# Side-chain substitutions in a minibinder against a DUF3037 family protein

The target was a DUF3037 family protein from Pseudonocardiaceae.

Target sequence: MPHVFEHALVRAVPRPERGEFMNVGAIVYCAPLRYLRCAVEVDRDRLRALDPELDLEVLEDALRSLHQACEGSGPMAQSSVGQRFRWLTAPRSTILQTSPAHTGLTDDPDVDLGRLMSTLVQM

Starting minibinder sequence: GEESEEERKLRERIEEYIKKFEELKKEIAEEEGFSEEQKKSLQIIMNDIEFYLFIILSNPKAAKRLAQFLYDAVDKLFEKVKEFRQ

Predicted starting complex, target first:
């Protein structure tokens, strides 16, 4: 029987006030399986083309923190998998954001994470 | 190594802003007069602040790069709360 899961795209937003973005990753959350994973792939040249003034060091700091939130390490050590997903997908106006969370059905959340990533990275 | 005066001032100022943010969060949670749209706007700013704090706490060497973003976001929250109460 498939499980209900939620997923979101991770977005680099160089100038949040302008609203332009590039997808740089995905997050998959499957509560029945206690599954939360993110995957990230950054193309520096494409991001530089979108905004030459983008501070990639700040973006990379943010992406490292996203991984820590997914793993439940550091400040998130006491948070449940679901609390971490809600934190990760909270609405923001920063240079790292996500899409809204979307609900679906999965037989294997690793496979779904891979599909989301292949769509974002292979472009 | 010993903490420089610049590093001490940075740490102390970040701590000051964390305290200011915690006080503002409590004020917002207790406020009964804000509209749904106002609450949504404040929540986004609070999420931004928590994002910057998480980065700083997760990687202290990022503090110098991120501190001004934190200060600006907390100041923005303060001004919006003040504006919405008028």
């Amino acid at each position: 029987m498939p499980h209900v899961f939620e997923h979101a795209l991770v977005r680099a937003v160089p100038r949040p006030e302008r609203g332009e973005f590039m997808n740089v990753g995905a997050i998959v959350y499957c509560a029945p399986l206690r599954y939360l994973r993110c995957a990230v792939e950054v193309d520096r040249d494409r991001l530089r083309a979108l905004d030459p003034e983008l501070d990639l060091e700040v973006l990379e700091d943010a992406l490292r923190s996203l991984h820590q939130a997914c793993e439940g390490s550091g400040p998130m050590a006491q948070s449940s998998v679901g609390q971490r997903f809600r934190w990760l997908t909270a609405p923001r106006s920063t240079i790292l954001q996500t899409s809204p969370a979307h609900t679906g059905l999965t037989d294997d959340p690793d496979v779904d994470l891979g599909r989301l990533m292949s769509t974002l990275v292979q472009m | 190594g010993e903490e420089s005066e610049e590093e001490r001032k940075l740490r102390e100022r970040i701590e000051e802003y964390i305290k200011k943010f915690e006080e503002l969060k409590k004020e917002i949670a207790e406020e009964e007069g804000f509209s749904e749209e106002q609450k949504k706007s404040l929540q986004i700013i609070m999420n931004d602040i928590e994002f910057y704090l998480f980065i700083i706490l997760s990687n202290p060497k990022a503090a110098k790069r991120l501190a001004q973003f934190l200060y600006d976001a907390v100041d923005k929250l303060f001004e919006k709360v003040k504006e919405f109460r008028q």

Every structure and every effect on binding described here came from computational prediction, and none was measured.

## The third helix and the target's acidic patch

The first step, R65W in the binder's third helix, was strongly disfavored by the calculation, leaving the starting design as the incumbent. Arginine had formed salt bridges with target E57 and D61 and rested against V58, whereas tryptophan only grazed these residues. Binder L66 also lost contact with V58. A neutral, rigid ring was probably a poor replacement for a flexible cation on this acidic surface.

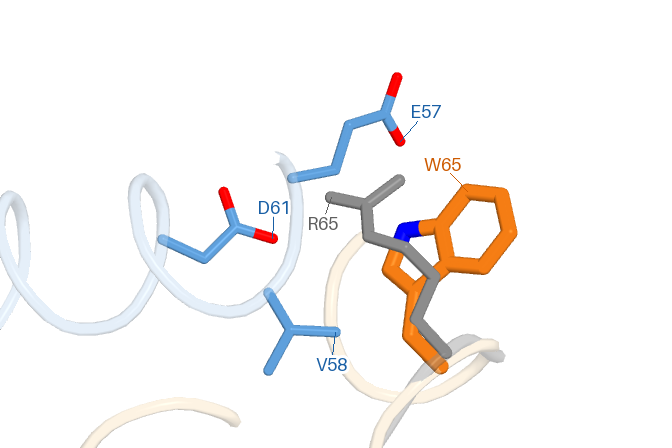
R65W beside target E57, V58 and D61, with the old side chain in gray, the new one in orange and target residues in blue. In every panel, a dashed line is a polar contact in that particular model; some don't hold up in repeat predictions, and the text doesn't count them.

A62L, a turn away, ranked worse than the incumbent. Leucine touched target D61 as alanine had, but its neighbors rearranged. Binder N59 gained a hydrogen bond to target S65 and binder R65 a salt bridge to target D55, while binder F51, I55 and S58 lost their respective contacts with target A62, D61 and Q68. The added bulk may have shifted the seating of the second helix.

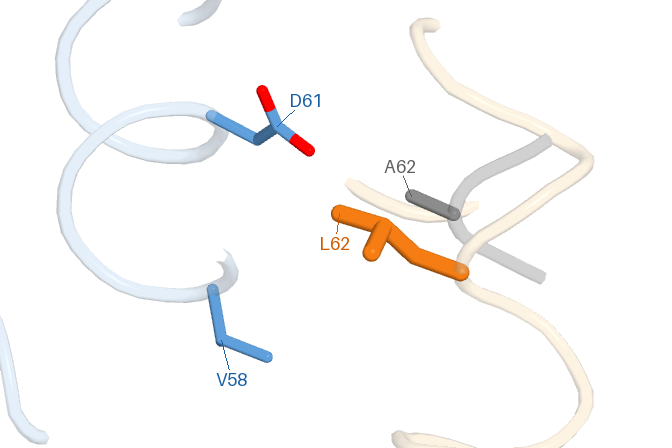
A62L with target V58 and D61.

## The second helix and its neighbors

Y52D+F54L, both in the second helix, gave a much poorer predicted binder. Aspartate scarcely reached target T94, on which tyrosine had lain. Leucine kept the phenylalanine's contacts with target S65, P75, M76 and W87 but not A69. Despite new contacts elsewhere with target W87 and R92, binder F51 parted from T94 and binder S58 lost its hydrogen bond to Q68. Poorer coverage of T94 was a plausible cause, although the substitutions could not be separated.

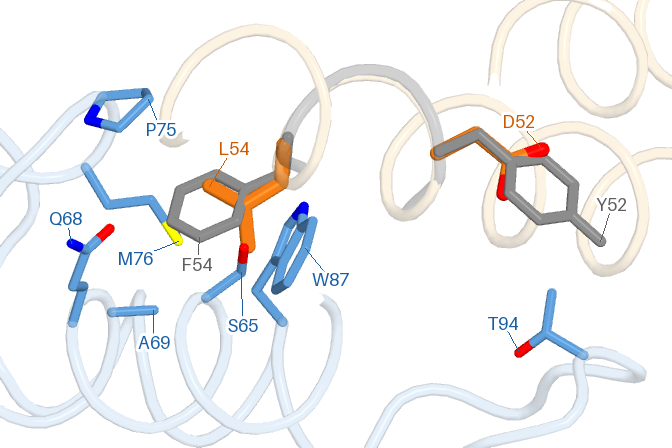
Y52D+F54L with target S65, A69, P75, M76, W87 and T94.

I44W+S58N, toward opposite ends of that helix, ranked far worse. Tryptophan extended the isoleucine's contact with target R92 to P91 and hydrogen-bonded to S93 and the R92 backbone. Asparagine retained the serine's bond to target Q68 and also leaned on Q68 and P75. Binder D48 lost a hydrogen bond to target S93, but the contacts did not readily explain so large a decline.

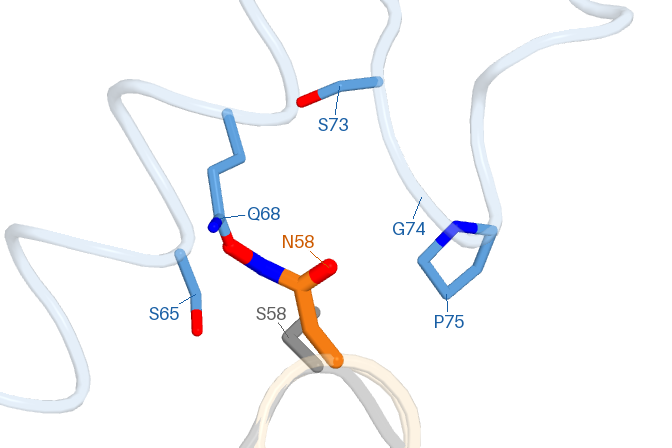
S58N with target S65, Q68, S73, G74 and P75.

F54Y left the ranking essentially unchanged and was not retained. Tyrosine occupied the same patch of target S65, A69, P75, M76 and W87, adding a hydrogen bond to the A69 backbone, and binder F51 gained contact with W87. The new bond may only have repaid the cost of removing water from the hydroxyl.

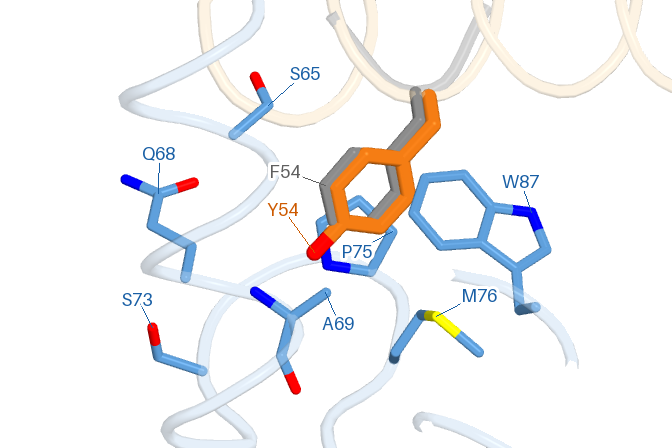
F54Y among target S65, A69, P75, M76 and W87.

N47Y+L66A, spanning the second and third helices, was predicted to weaken binding. Tyrosine lay against target A90 and P91 and kept the main-chain bond to R92, but gave up the asparagine's hydrogen bond to the P91 backbone. Alanine no longer reached target V58, from which binder R65 also withdrew. Either the polar or the hydrophobic loss could have been responsible.

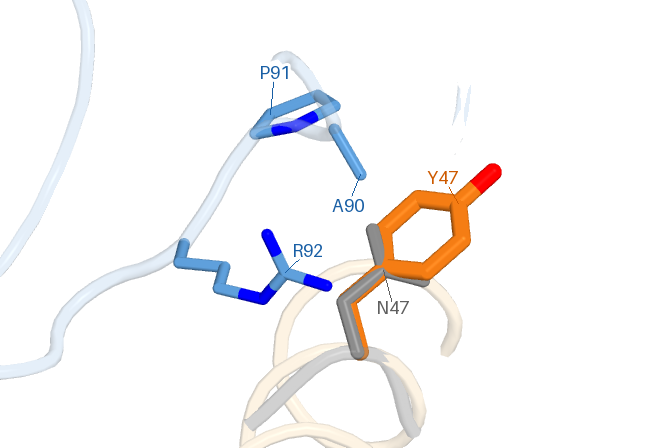
N47Y with target A90, P91 and R92.

Y52H+R65L was predicted to diminish binding sharply. Histidine retained little of the tyrosine's contact with target T94, and leucine touched target V58 but could not replace the salt bridges to E57 and D61. Some second-helix contacts with target D61, A62 and Q68 also disappeared. The result was consistent with the preference for positive charge suggested by R65W, though Y52H may have contributed.

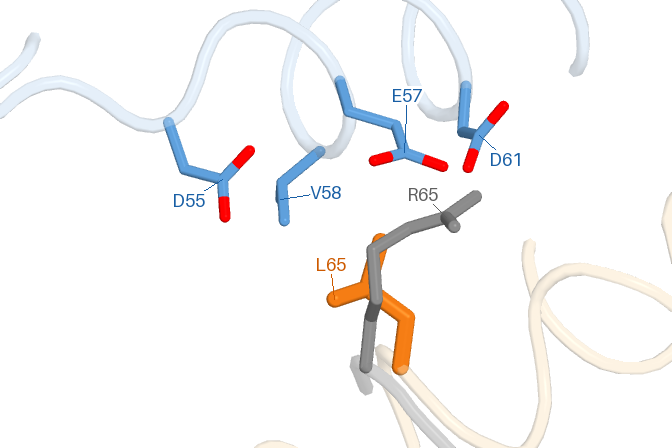
R65L with target D55, E57, V58 and D61.

## The center of the interface and its flanks

F51L, in the second helix, ranked better and became the incumbent. Phenylalanine had contacted target A62, R92, T94 and L96; leucine kept only R92 and T94, and binder R65 lost its contact with target V58. These losses did not themselves explain the gain. The smaller, more flexible side chain may have fitted between the proteins with less strain.

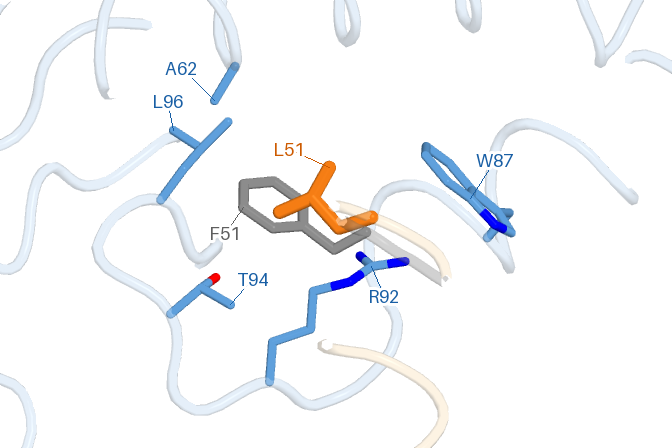
F51L with target A62, W87, R92, T94 and L96.

Added to that design, E50S+F69Y was predicted to strengthen binding, and both substitutions were carried forward. In the second helix, serine hydrogen-bonded to target W87, which glutamate had only brushed. In the third, tyrosine preserved the ring's contact with target V58 and added a hydrogen bond to D55. Binder N47 also settled against target R92. Each new hydroxyl thus found a polar partner, a likely source of the gain, but neither substitution was tested alone.

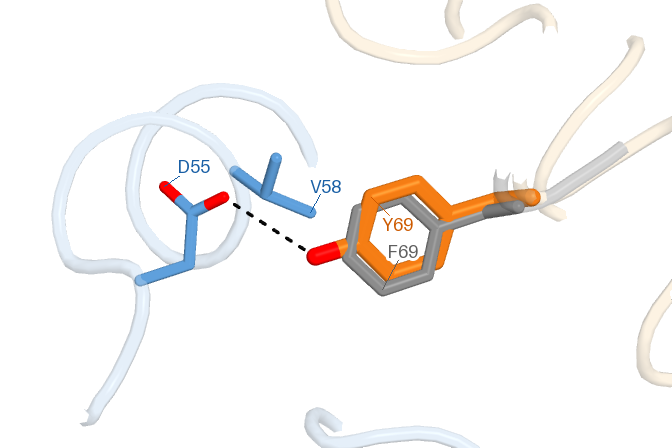
F69Y with target D55 and V58.

The next step, D48L+I55Y in the second helix, ranked far below the new incumbent. Aspartate had hydrogen-bonded to the side chain and backbone of target S93 and touched T94, while isoleucine had fitted against target D61 and A62. The variant could not be placed reliably on the target, so its contacts were unknown. Removing a polar anchor, crowding the target helix with a large ring, or both might have been the cause.

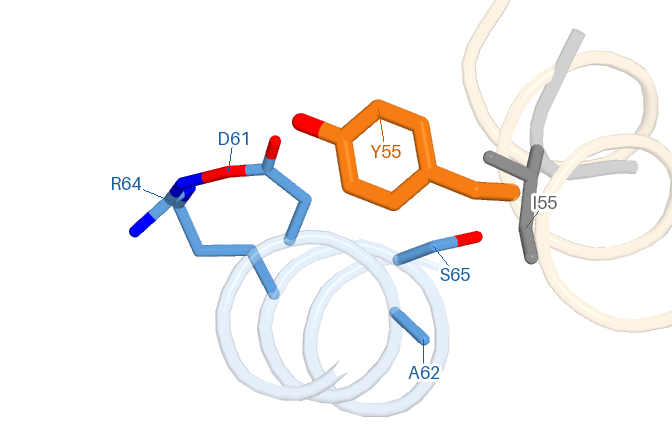
I55Y with target D61, A62, R64 and S65.

## Around target P75 and the binder's turn

F54Y, repeated on the incumbent carrying F51L+E50S+F69Y, made no appreciable difference to predicted binding and was not kept. Tyrosine bonded to the backbones of target A69 and S73 and held the phenylalanine's contacts except that with Q68. Additional hydrogen bonds again seemed to offer little on this largely nonpolar patch.

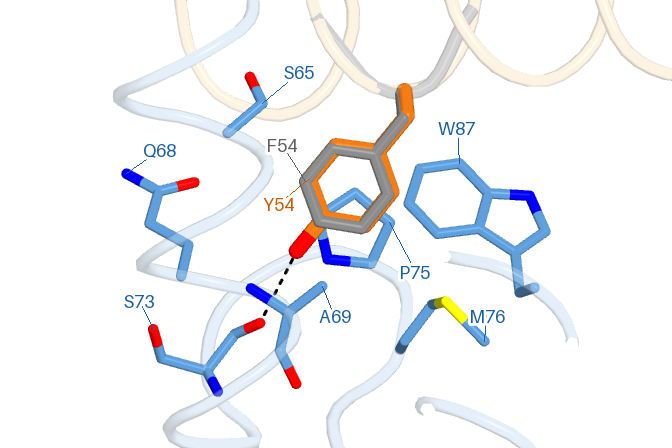
F54Y with target Q68, A69, S73, P75, M76 and W87.

S58Q, at the end of the second helix, ranked about level with the incumbent and was set aside. Serine had hydrogen-bonded to target S65 and Q68 and touched P75; glutamine simply lay along Q68 and P75. Either the new packing offset the lost bonds, or those bonds were worth little.

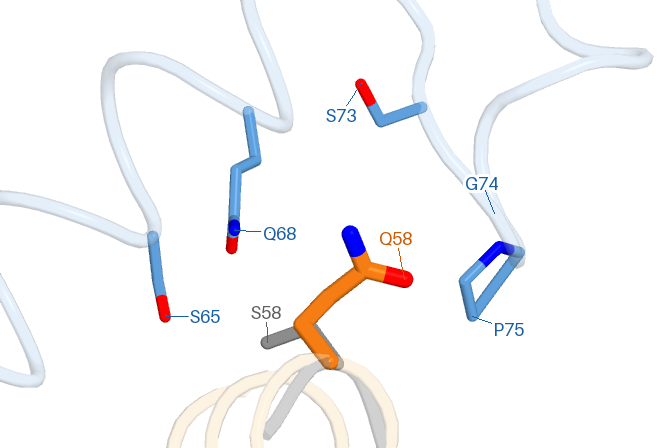
S58Q with target S65, Q68, S73, G74 and P75.

The calculation was likewise indifferent to K61G, near the start of the third helix, and the incumbent stood. Neither lysine nor glycine made a persistent contact with the target, which probably explained the tolerance.

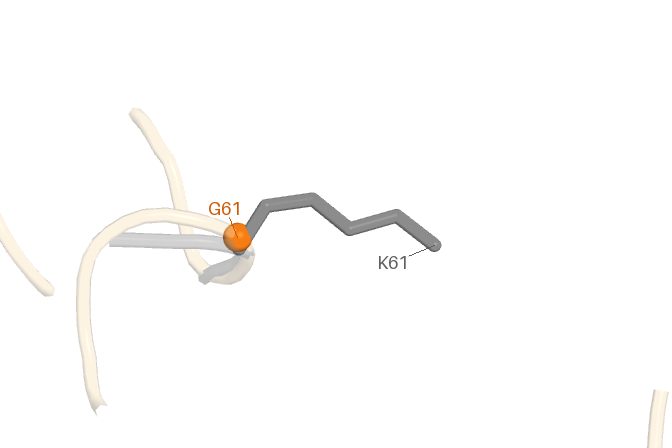
K61G, with no target residue near enough to be drawn.

Y52S+A62H, on either side of the turn, produced a poorer predicted binder. Serine lost the tyrosine's hold on target T94, and binder L51 also left that residue. Histidine hydrogen-bonded to target D61, which alanine had hardly touched in this incumbent. Binder I44 and N59 gained contacts, while binder S58 lost those with target S65 and P75. Uncovering T94 and adding bulk at binder position 62 were both plausible causes.

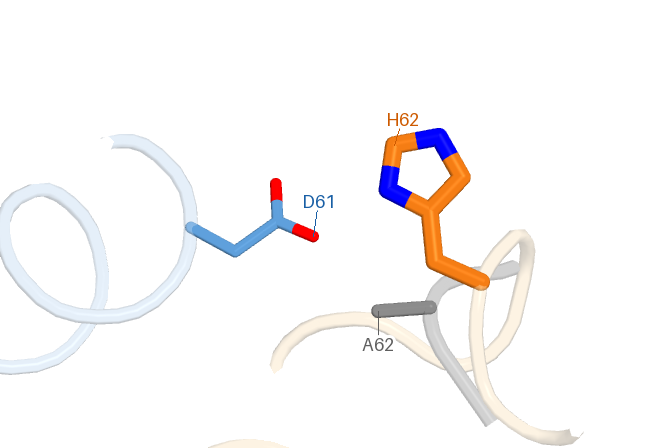
A62H with target D61.

F54M was neither favored nor disfavored, and phenylalanine stayed. Methionine maintained contact with target P75, M76 and W87 while relinquishing S65, Q68 and A69. This suggested that covering the hydrophobic cluster was the position's main contribution, and that an aromatic ring was not required.

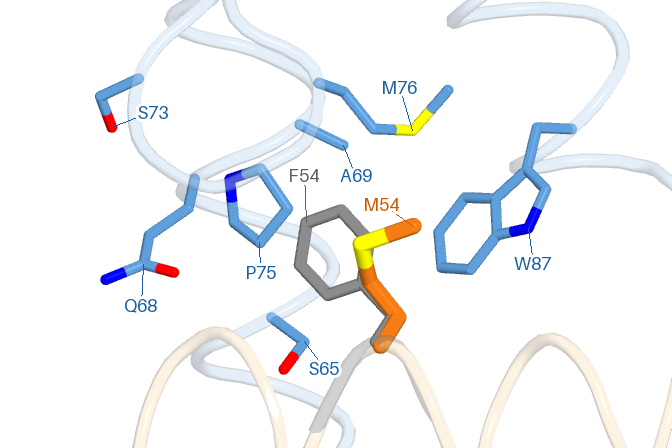
F54M with target S65, Q68, A69, P75, M76 and W87.

## Along the second helix, between target R92 and P75

I44V+F54Y ranked about the same as the incumbent and was not adopted. Valine kept the isoleucine's contact with target R92 and added P91. Tyrosine preserved the phenylalanine's contacts and again bonded to the backbones of target A69 and S73. Since F54Y alone had been neutral, the smaller branched residue at binder position 44 appeared to be tolerated too.

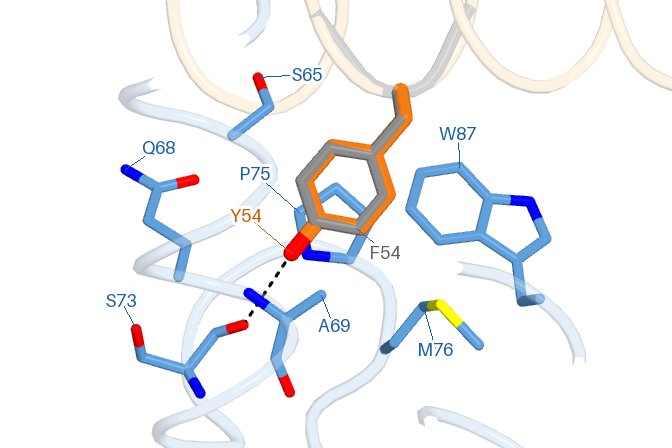
F54Y with target S65, Q68, A69, S73, P75, M76 and W87.

With L57T, predicted binding was much as before, and the incumbent remained. Threonine rested against target P75, which leucine had only skimmed. This peripheral contact was presumably too small to matter.

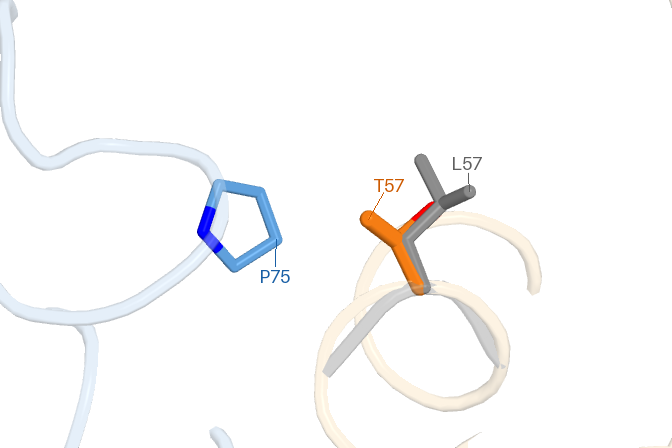
L57T with target P75.

The reversion L51F was disfavored by the calculation, so leucine was retained. Phenylalanine regained target A62 and L96 and kept R92 and T94, but lacked the contact that leucine now made with W87. Binder A62 gained contact with target D61, while binder N47 ceased to lie against target R92. Leucine was therefore preferred in both backgrounds, perhaps because it let the helix sit more comfortably against the target.

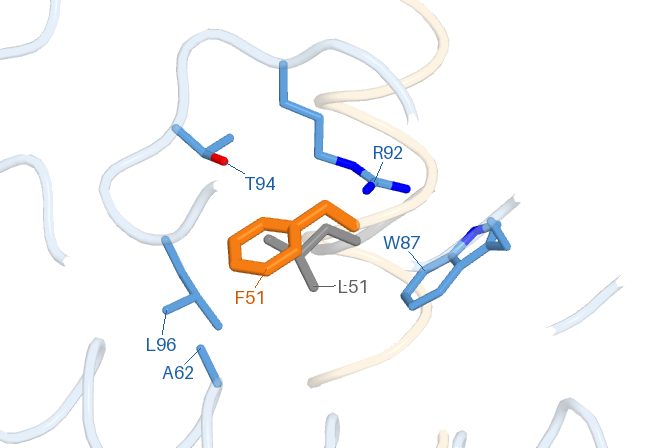
L51F with target A62, W87, R92, T94 and L96.

## The interface as a whole

The best design carried E50S+F51L+F69Y. It ranked far better than the starting design, and its interface was predicted with confidence.

Final minibinder sequence: GEESEEERKLRERIEEYIKKFEELKKEIAEEEGFSEEQKKSLQIIMNDISLYLFIILSNPKAAKRLAQYLYDAVDKLFEKVKEFRQ

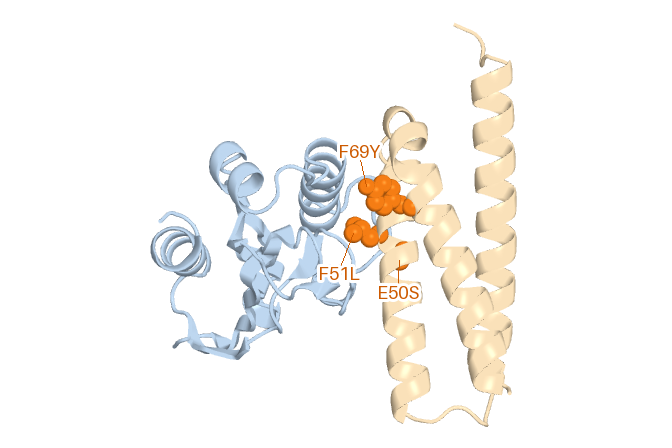
The final complex, with the target in pale blue, the binder in pale orange and side chains that differ from the start as orange spheres.

Along target W87 and the loop from A90 to T94, the predictions favored a binder helix combining compact polar residues with moderate hydrophobic bulk. Leucine rather than phenylalanine at binder position 51 was the best-supported choice. Binder N47 and D48 hydrogen-bonded to the loop, S50 bonded to target W87, and Y52 covered target T94, although the evidence for each came from paired substitutions. Binder position 54 suited a large side chain over target P75, M76 and W87, with phenylalanine, tyrosine and methionine serving about equally.

Against the acidic stretch from target D55 to D61, the predictions favored arginine at binder position 65, even though it ended up near the like charge of target R64, and a small residue at position 62. Binder Y69, favored together with S50, offered a hydroxyl to target D55 and joined binder L66 over target V58, while binder I55 covered target D61 and A62. Binder positions 57, 58 and 61 tolerated the single substitutions tried without benefit.

The changes to avoid, on these predictions, were replacing binder R65 with a hydrophobic residue and enlarging the side chains at positions 51 and 62. Pairs that replaced binder Y52 were consistently disfavored, and I44W+S58N, N47Y+L66A and D48L+I55Y also ranked worse. Added contacts alone were an unreliable guide to a better predicted binder.